# Side-chain swaps in a nanobody against methylated-DNA--[protein]-cysteine S-methyltransferase

The target is methylated-DNA--[protein]-cysteine S-methyltransferase.

Target sequence: MKLEGTDFQIKVWNELNKIPSGETKTYKEIAKILGNPKAARAVANACGKNPYPITIPCHRVIRSDGGLGGYSGEGGVEKKRQLLESEKNN

Starting nanobody, numbered sequentially along the chain: QVKLQQSGGGLVQPGGSLRLSCAASESISSTSVMGWYRQAPGNQRELVATINSGGDIRYADSVKGRFTISRDNAKNTVYLQMNNLEPGDTAVYYCNLLDFPNEYSAYSYWGQGTQVTVSS

Structure prediction before any mutation:
């Protein structure tokens, strides 16, 4: 079944899949990779629309200042922090 | 269109082991994630484990250390080795493929489900 999403959302989800466990990227970095360096907020919104949290690793995208940003998966931002910590410890 | 064919499963005593397999009918892209979900009666489907084409793996906390996911990209197949099984692992196990064949398309495919029953 084809996933529902705009071309931009699908491009974002595609890029999320390339972020290895134990690593992060910023919303701004993803926006830059997609050719639109001013689109960090749109990237964040696309991450929030991710239909498969964890499987598509939207939790691996954080703010440029080091803040976690949001997480729409079960458990909210606290779950995001836990996922990132567990991935750094392997 | 891709079809996922699951195999394995069955009835096992606590402490036992089972191995699940899931094969895709066609080649899948290098940007893809395969995984296993499970659903027990009366519960919502939950993520068990995922593995992407590069070997990046996630496990649910409840199965970490007991289950091992692996993937054979040449065969478009994902495996789940389940060791030290507990009654709480009883569920229908579903294979999932998220395939990104290009930057504009994403597809989700589900296997038919395989019953795993752990009982004394």
């Amino acid at each position: 079944m084809k996933l529902e999403g705009t071309d931009f959302q699908i491009k974002v989800w595609n890029e999320l899949n390339k972020i290895p466990s134990g690593e992060t990227k910023t919303y701004k970095e993803i926006a830059k990779i997609l050719g639109n360096p001013k689109a960090a907020r749109a990237v964040a919104n696309a991450c929030g629309k991710n239909p498969y949290p964890i499987t598509i690793p939207c939790h691996r995208v954080i703010r440029s200042d080091g803040g976690l940003g949001g997480y729409s998966g079960e458990g909210g931002v606290e779950k995001k922090r836990q996922l990132l910590e567990s991935e750094k410890n392997n | 269109q891709v079809k996922l064919q699951q195999s394995g499963g069955g009835l096992v005593q606590p402490g036992g082991s089972l191995r699940l397999s899931c094969a895709a009918s066609e080649s899948i892209s290098s940007t893809s994630v395969m995984g296993w979900y499970r659903q027990a009666p009366g519960n919502q489907r939950e993520l068990v484990a995922t593995i992407n084409s590069g070997g990046d793996i996630r496990y649910a906390d409840s199965v970490k250390g007991r289950f091992t996911i692996s993937r054979d990209n040449a065969k478009n197949t994902v495996y789940l080795q389940m060791n030290n099984l507990e009654p709480g692992d009883t569920a229908v196990y579903y294979c999932n493929l998220l395939d990104f064949p290009n930057e504009y398309s994403a597809y989700s495919y589900w296997g038919q489900g395989t019953q795993v029953t752990v009982s004394s």

All structures and outcomes here are computed predictions of the binding interface, not measurements.

## T31N

Binder T31, in CDR1, only grazes target N14 and N17. With asparagine in its place, the design is predicted to bind better and becomes the reference, the best design so far, on which the next swap is made. N31 hydrogen-bonds to both target asparagines and rests against N17. Its amide, both a donor and an acceptor, probably suits this polar helix face.

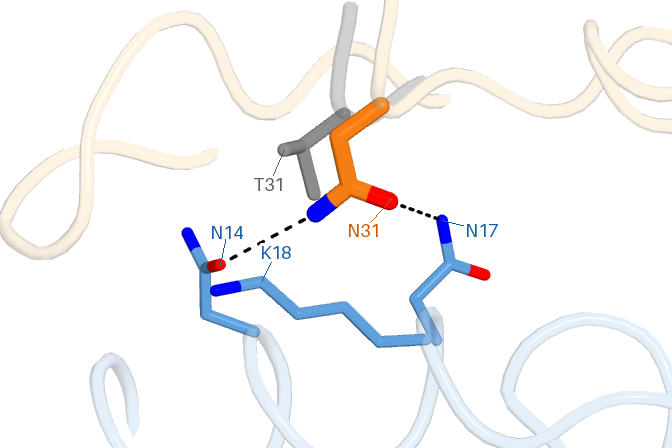
T31N beside target N14, N17 and K18, with the old side chain gray, the new one orange and target residues blue. Throughout, dashed lines are the polar contacts of just the one model drawn; the text follows the consensus of the predictions, so the two can differ.

## Y109S

Binder Y109, in CDR3, makes marginal contact with target M1. The serine design ranks about the same, so the reference is kept. S109 has no stable contact with the target, suggesting that the ring contributes little.

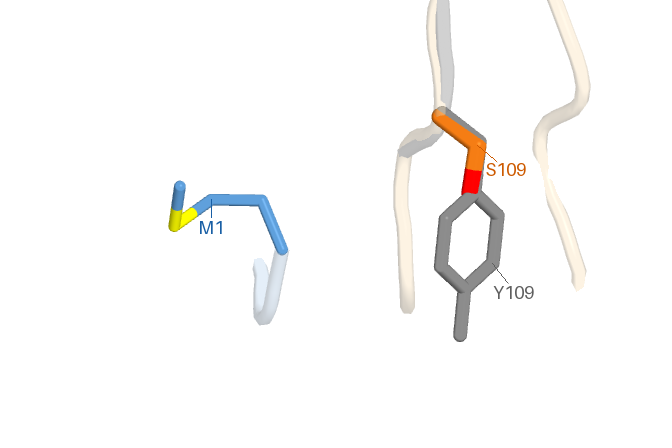
Y109S near target M1.

## S108L

Binder S108, in CDR3, pairs its backbone with that of target M1, and both touches and hydrogen-bonds to target Y52. Leucine is computed to be unfavorable and is dropped. It keeps the backbone pairing and lies against target L3 and Y52, but the bond to Y52 disappears. Binder L98 also loses target Y52 and T55, and binder R58 loses its packing against target E87. The larger side chain may disturb nearby packing.

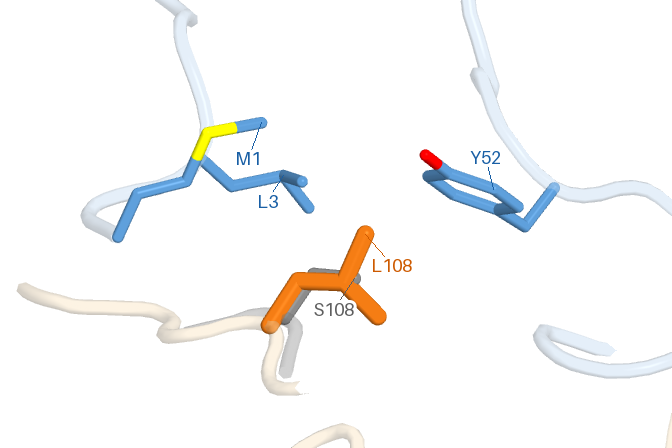
S108L with target M1, L3 and Y52.

## A106G

Binder A106, in CDR3, sits against target L3 and forms a backbone-to-backbone hydrogen bond with it. Glycine leaves predicted binding essentially unchanged and is not adopted. The backbone bond survives, and binder F100 takes up contact with L3, which may offset the missing methyl group.

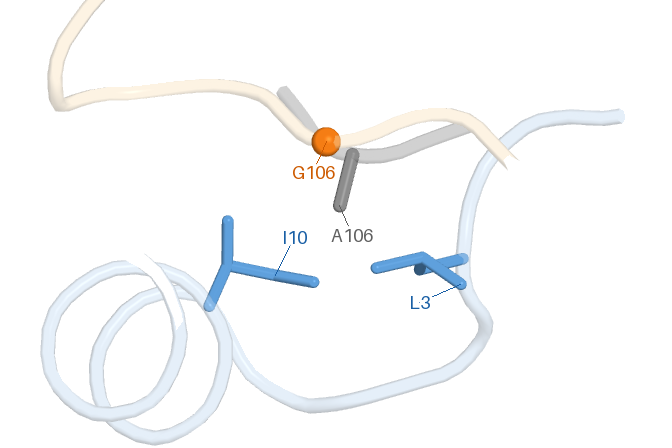
A106G with target L3 and I10.

## L98I

Binder L98, in CDR3, lies against target Y52, T55 and I56. The swap to isoleucine is predicted to improve binding and is carried forward. I98 keeps Y52 and I56 but leaves T55. Elsewhere, binder S108 gains contact with target L3, while binder N31 loses its packing against target N17. The β-branched shape may fit this hydrophobic patch better, though the contacts give no clear explanation.

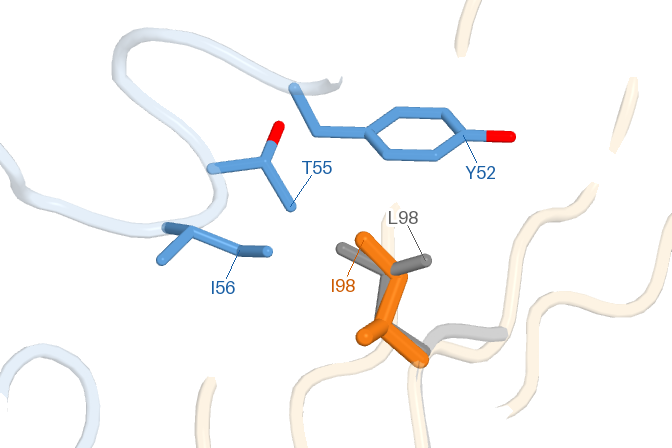
L98I with target Y52, T55 and I56.

## E103L

Binder E103, in CDR3, brushes target I10, K11 and N14. The leucine design ranks level with the reference, which stands. L103 is just as loosely engaged, so neither charge nor hydrophobicity appears to matter much here.

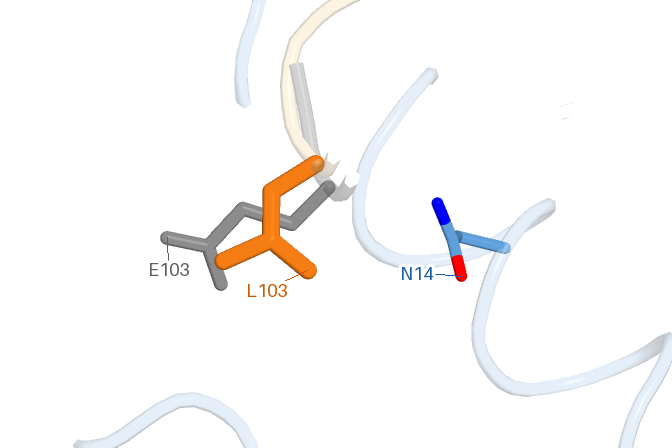
E103L near target N14.

## S108L again

In the reference containing I98, binder S108 touches target L3 as well as bonding to M1 and Y52. This time leucine is computed to be roughly neutral, and serine stays. L108 again loses the hydrogen bond to Y52 while keeping the other contacts. Binder Y107 lets go of target M1, and binder D61 gains a salt bridge to target K79. The cost of leucine may depend on its neighbor at position 98.

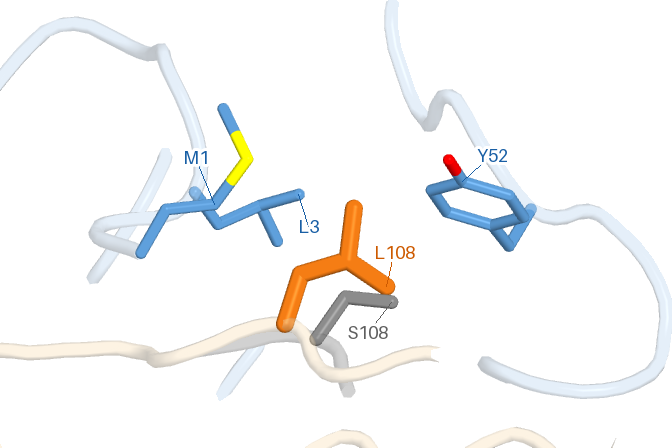
S108L with target M1, L3 and Y52.

## S108M

The same binder serine, bonded to target M1 and Y52 and touching L3, is swapped for methionine. The result is a poorer predicted binder and is discarded. M108 makes the same contacts as leucine, and binder R58 loses its packing against target E87. Because leucine loses the Y52 bond without penalty in this background, that loss alone is an unlikely explanation. The longer chain may fit less well.

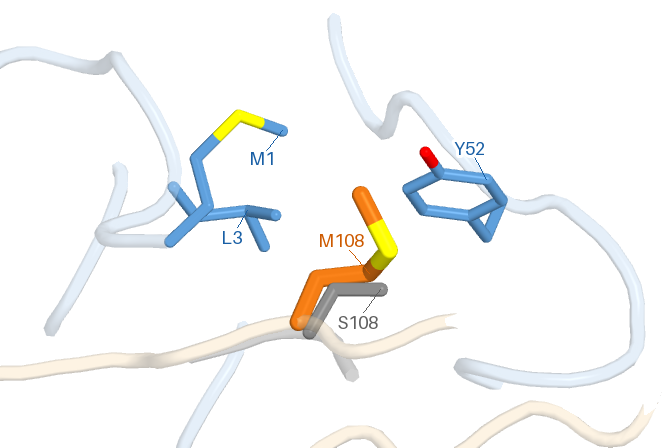
S108M with target M1, L3 and Y52.

## R58L

Binder R58, in CDR2, lies along target I54, L83 and E87. It hydrogen-bonds to S86 and the L83 backbone and forms a salt bridge with E87, but sits near the like-charged target R60. Leucine is predicted to impair binding, so arginine remains. L58 touches only I54 and E87. Relief from charge repulsion apparently fails to make up for the lost polar bonds and reach to L83.

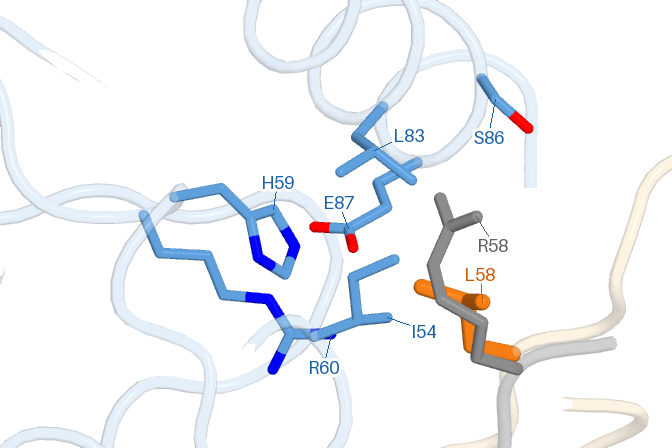
R58L with target I54, H59, R60, L83, S86 and E87.

## Y107R

Binder Y107, in CDR3, rests against target M1 and K2. With arginine, the design ranks worse and is set aside. R107 finds no lasting contact, while binder F100 loses target I56 and binder R58 loses its packing against target E87. A positive charge is probably a poor substitute for a ring beside the target's lysine and amino terminus.

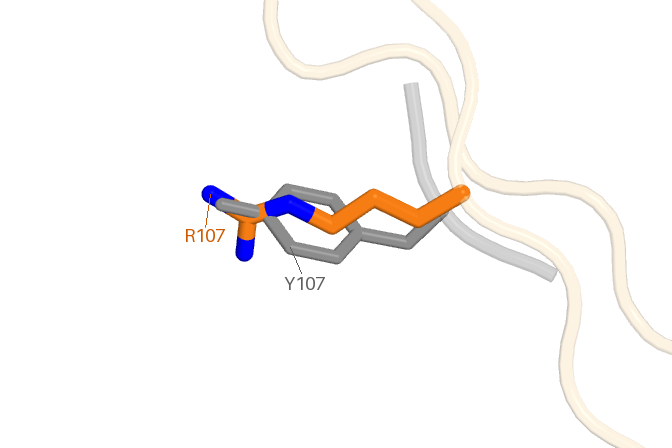
Y107R with the old binder superimposed on the new pose, and no target residue near enough to draw.

## F100H

Binder F100, in CDR3, nestles among target W13, N14, N17 and I56. The histidine design is predicted to bind far worse and is not kept. The nanobody adopts a different pose, with H100 against target F8, N36 and A39. A smaller, more polar ring seems unable to anchor the loop at the original site.

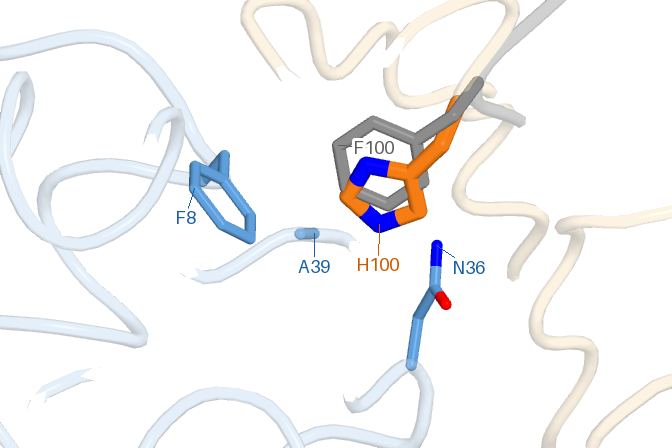
F100H with target F8, N36 and A39, the old binder superimposed on the new pose.

## Y109A

Binder Y109, at the fringe of target M1, is swapped for alanine. Predicted binding hardly moves, and the reference stands. A109 makes no persistent contact, and binder S108 loses its contact with target L3. As with serine, the ring appears dispensable.

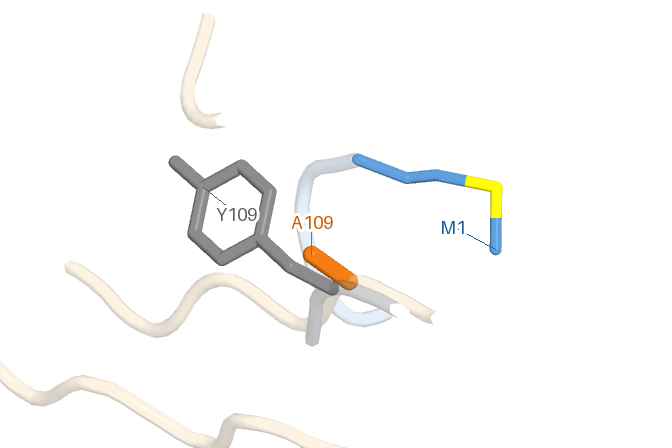
Y109A near target M1.

## F100T

Threonine replaces binder F100 and its ring, which touches target W13, N14, N17 and I56. This swap is computed to be strongly unfavorable and is dropped. No reliable pose emerges, so new contacts cannot be assigned. Together with the histidine result, this suggests that the site needs a large nonpolar side chain.

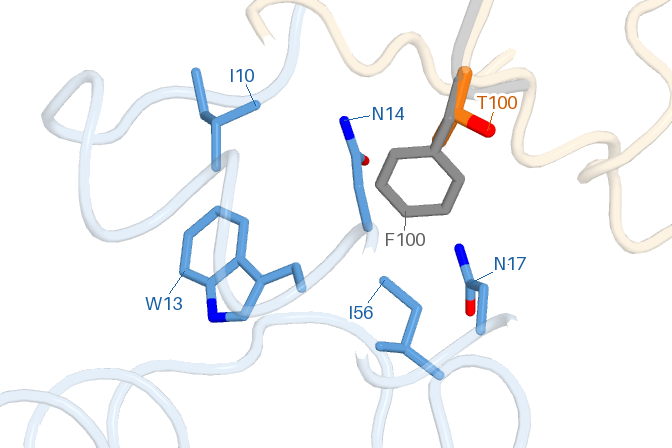
F100T with target I10, W13, N14, N17 and I56.

## R58Y

Binder R58, which spans target I54 and L83 and makes polar bonds to L83, S86 and E87, is swapped for tyrosine. The design is a better predicted binder and becomes the reference. Y58 lies against I54 and L83 with none of those bonds, so the salt bridge is not essential. The ring probably wins by covering both hydrophobic residues, which leucine does not, without placing a positive charge near target R60.

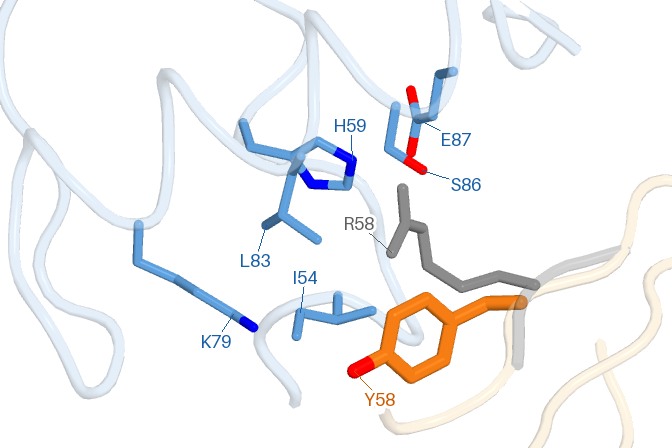
R58Y with target I54, H59, K79, L83, S86 and E87.

## N31L

Binder N31 hydrogen-bonds to target N17 and to the side chain and backbone of N14, and touches K18. Leucine ranks worse, so asparagine is retained. L31 contacts N17 and K18 and bonds to N17 through its backbone, but the bonds to N14 are gone. Since the two side chains are similar in size, the amide is the likely advantage.

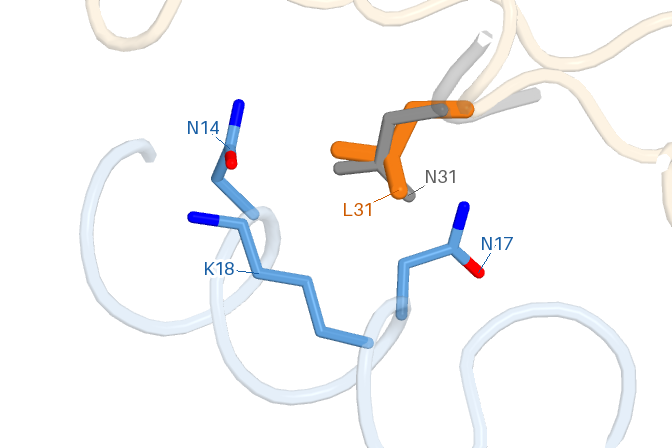
N31L with target N14, N17 and K18.

## Y109A again

Binder Y109, still only skimming target M1, is swapped for alanine in the reference containing Y58. The computed effect is again negligible, and tyrosine stays. A109 has no regular partner on the target. Binder S108 loses its hydrogen bond to target Y52, a further sign that this bond is not decisive alone.

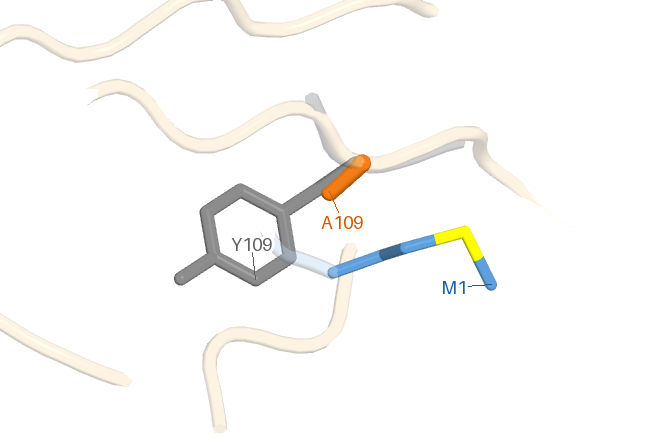
Y109A near target M1.

## Y58T

Binder Y58 covers target I54 and L83. Threonine is predicted to impair binding severely and is not adopted. T58 keeps I54 and hydrogen-bonds to target R60, and binder D56 gains contact with target P20, but L83 is out of reach. Both poorer residues at this position, leucine and threonine, miss L83, which points to that contact as important.

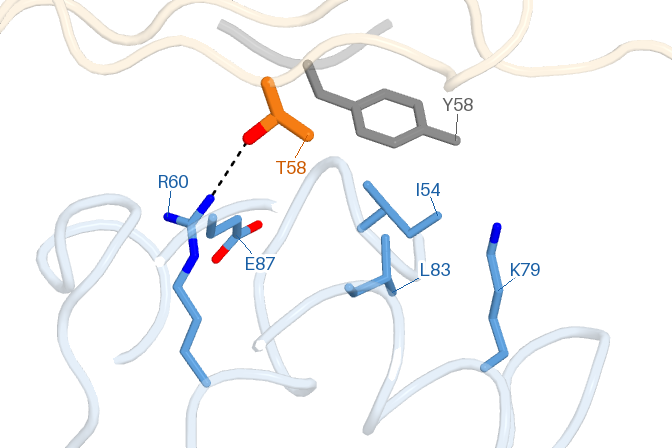
Y58T with target I54, R60, K79, L83 and E87.

## N96R

Binder N96, at the base of CDR3, lightly touches target Y52 and T55. The arginine design ranks far worse and is discarded. R96 presses against Y52 and hydrogen-bonds to it, but binder W110 loses its contact with that tyrosine and binder S108 loses its bond to it. The long, charged side chain probably crowds an already occupied site.

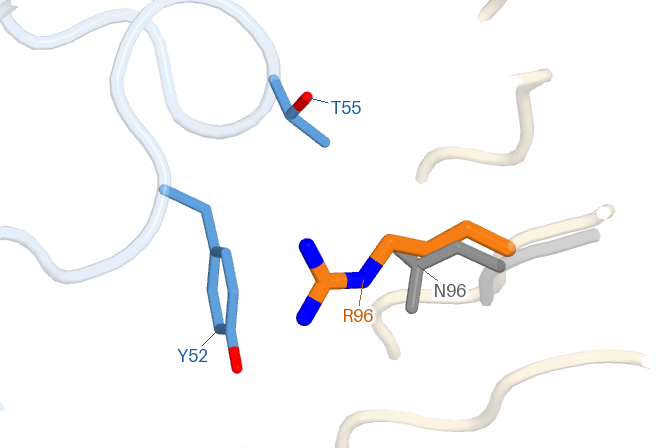
N96R with target Y52 and T55.

## S105N

Binder S105, in CDR3, has only slight contact with target I10 and N14. Asparagine is predicted to bind about equally well, leaving the reference unchanged. N105 forms a hydrogen bond to target K2, which may add little if water competes for both partners.

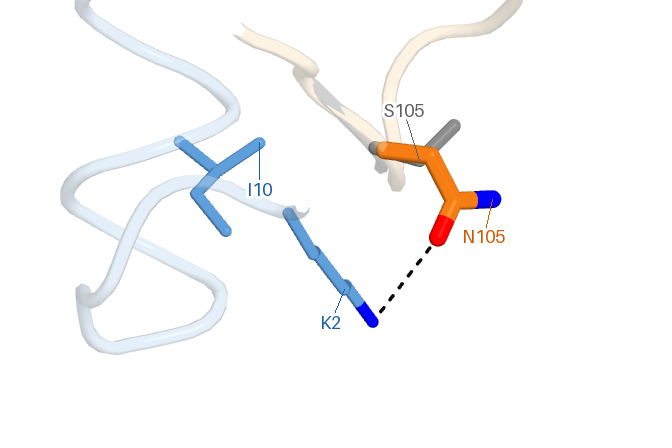
S105N with target K2 and I10.

## What the predictions favor

The best design carries T31N, L98I and R58Y. It is predicted to bind far better than the starting nanobody, and its interface is modelled with confidence.

Final sequence: QVKLQQSGGGLVQPGGSLRLSCAASESISSNSVMGWYRQAPGNQRELVATINSGGDIYYADSVKGRFTISRDNAKNTVYLQMNNLEPGDTAVYYCNLIDFPNEYSAYSYWGQGTQVTVSS

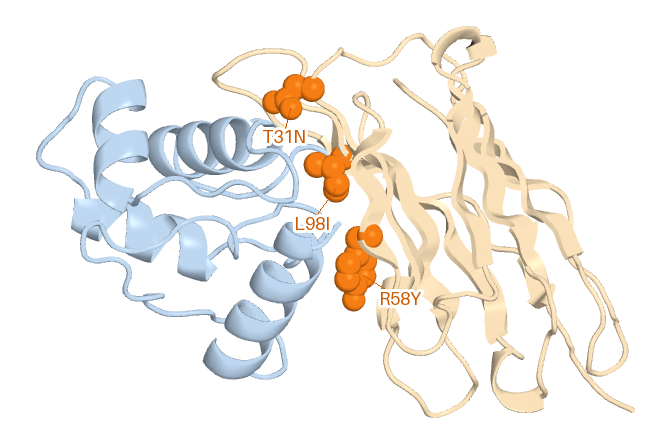
The final complex, with the target pale blue, the binder pale orange and the side chains that differ from the start as orange spheres.

The predictions favor hydrophobic side chains of matching shape at the main binder positions: phenylalanine at 100 against target W13 and I56, isoleucine at 98 against target Y52 and I56, and tyrosine at 58 bridging target I54 and L83. The polar helix face at target N14 and N17 is best met by an amide at binder position 31.

Binder A106 and S108 pair with the backbone of target L3 and M1, and Y107 lies against target K2. Nothing tried beats serine at 108, while positions 103, 105, 106 and 109 tolerate the swaps made. Other binder contacts are retained but untested: V33, Y37 and T50 with target T55, L47 with target I54, W110 with target Y52, and D56 with target S21 and R60.

The predictions disfavor smaller, more polar residues at binder position 100, side chains at 58 that fall short of target L83, leucine at 31, methionine at 108, and arginine at 96 or 107. New hydrogen bonds at 58, 96 and 105 bring no net predicted gain, so this target appears to reward polar bonds only where the surrounding fit is preserved, and not always then.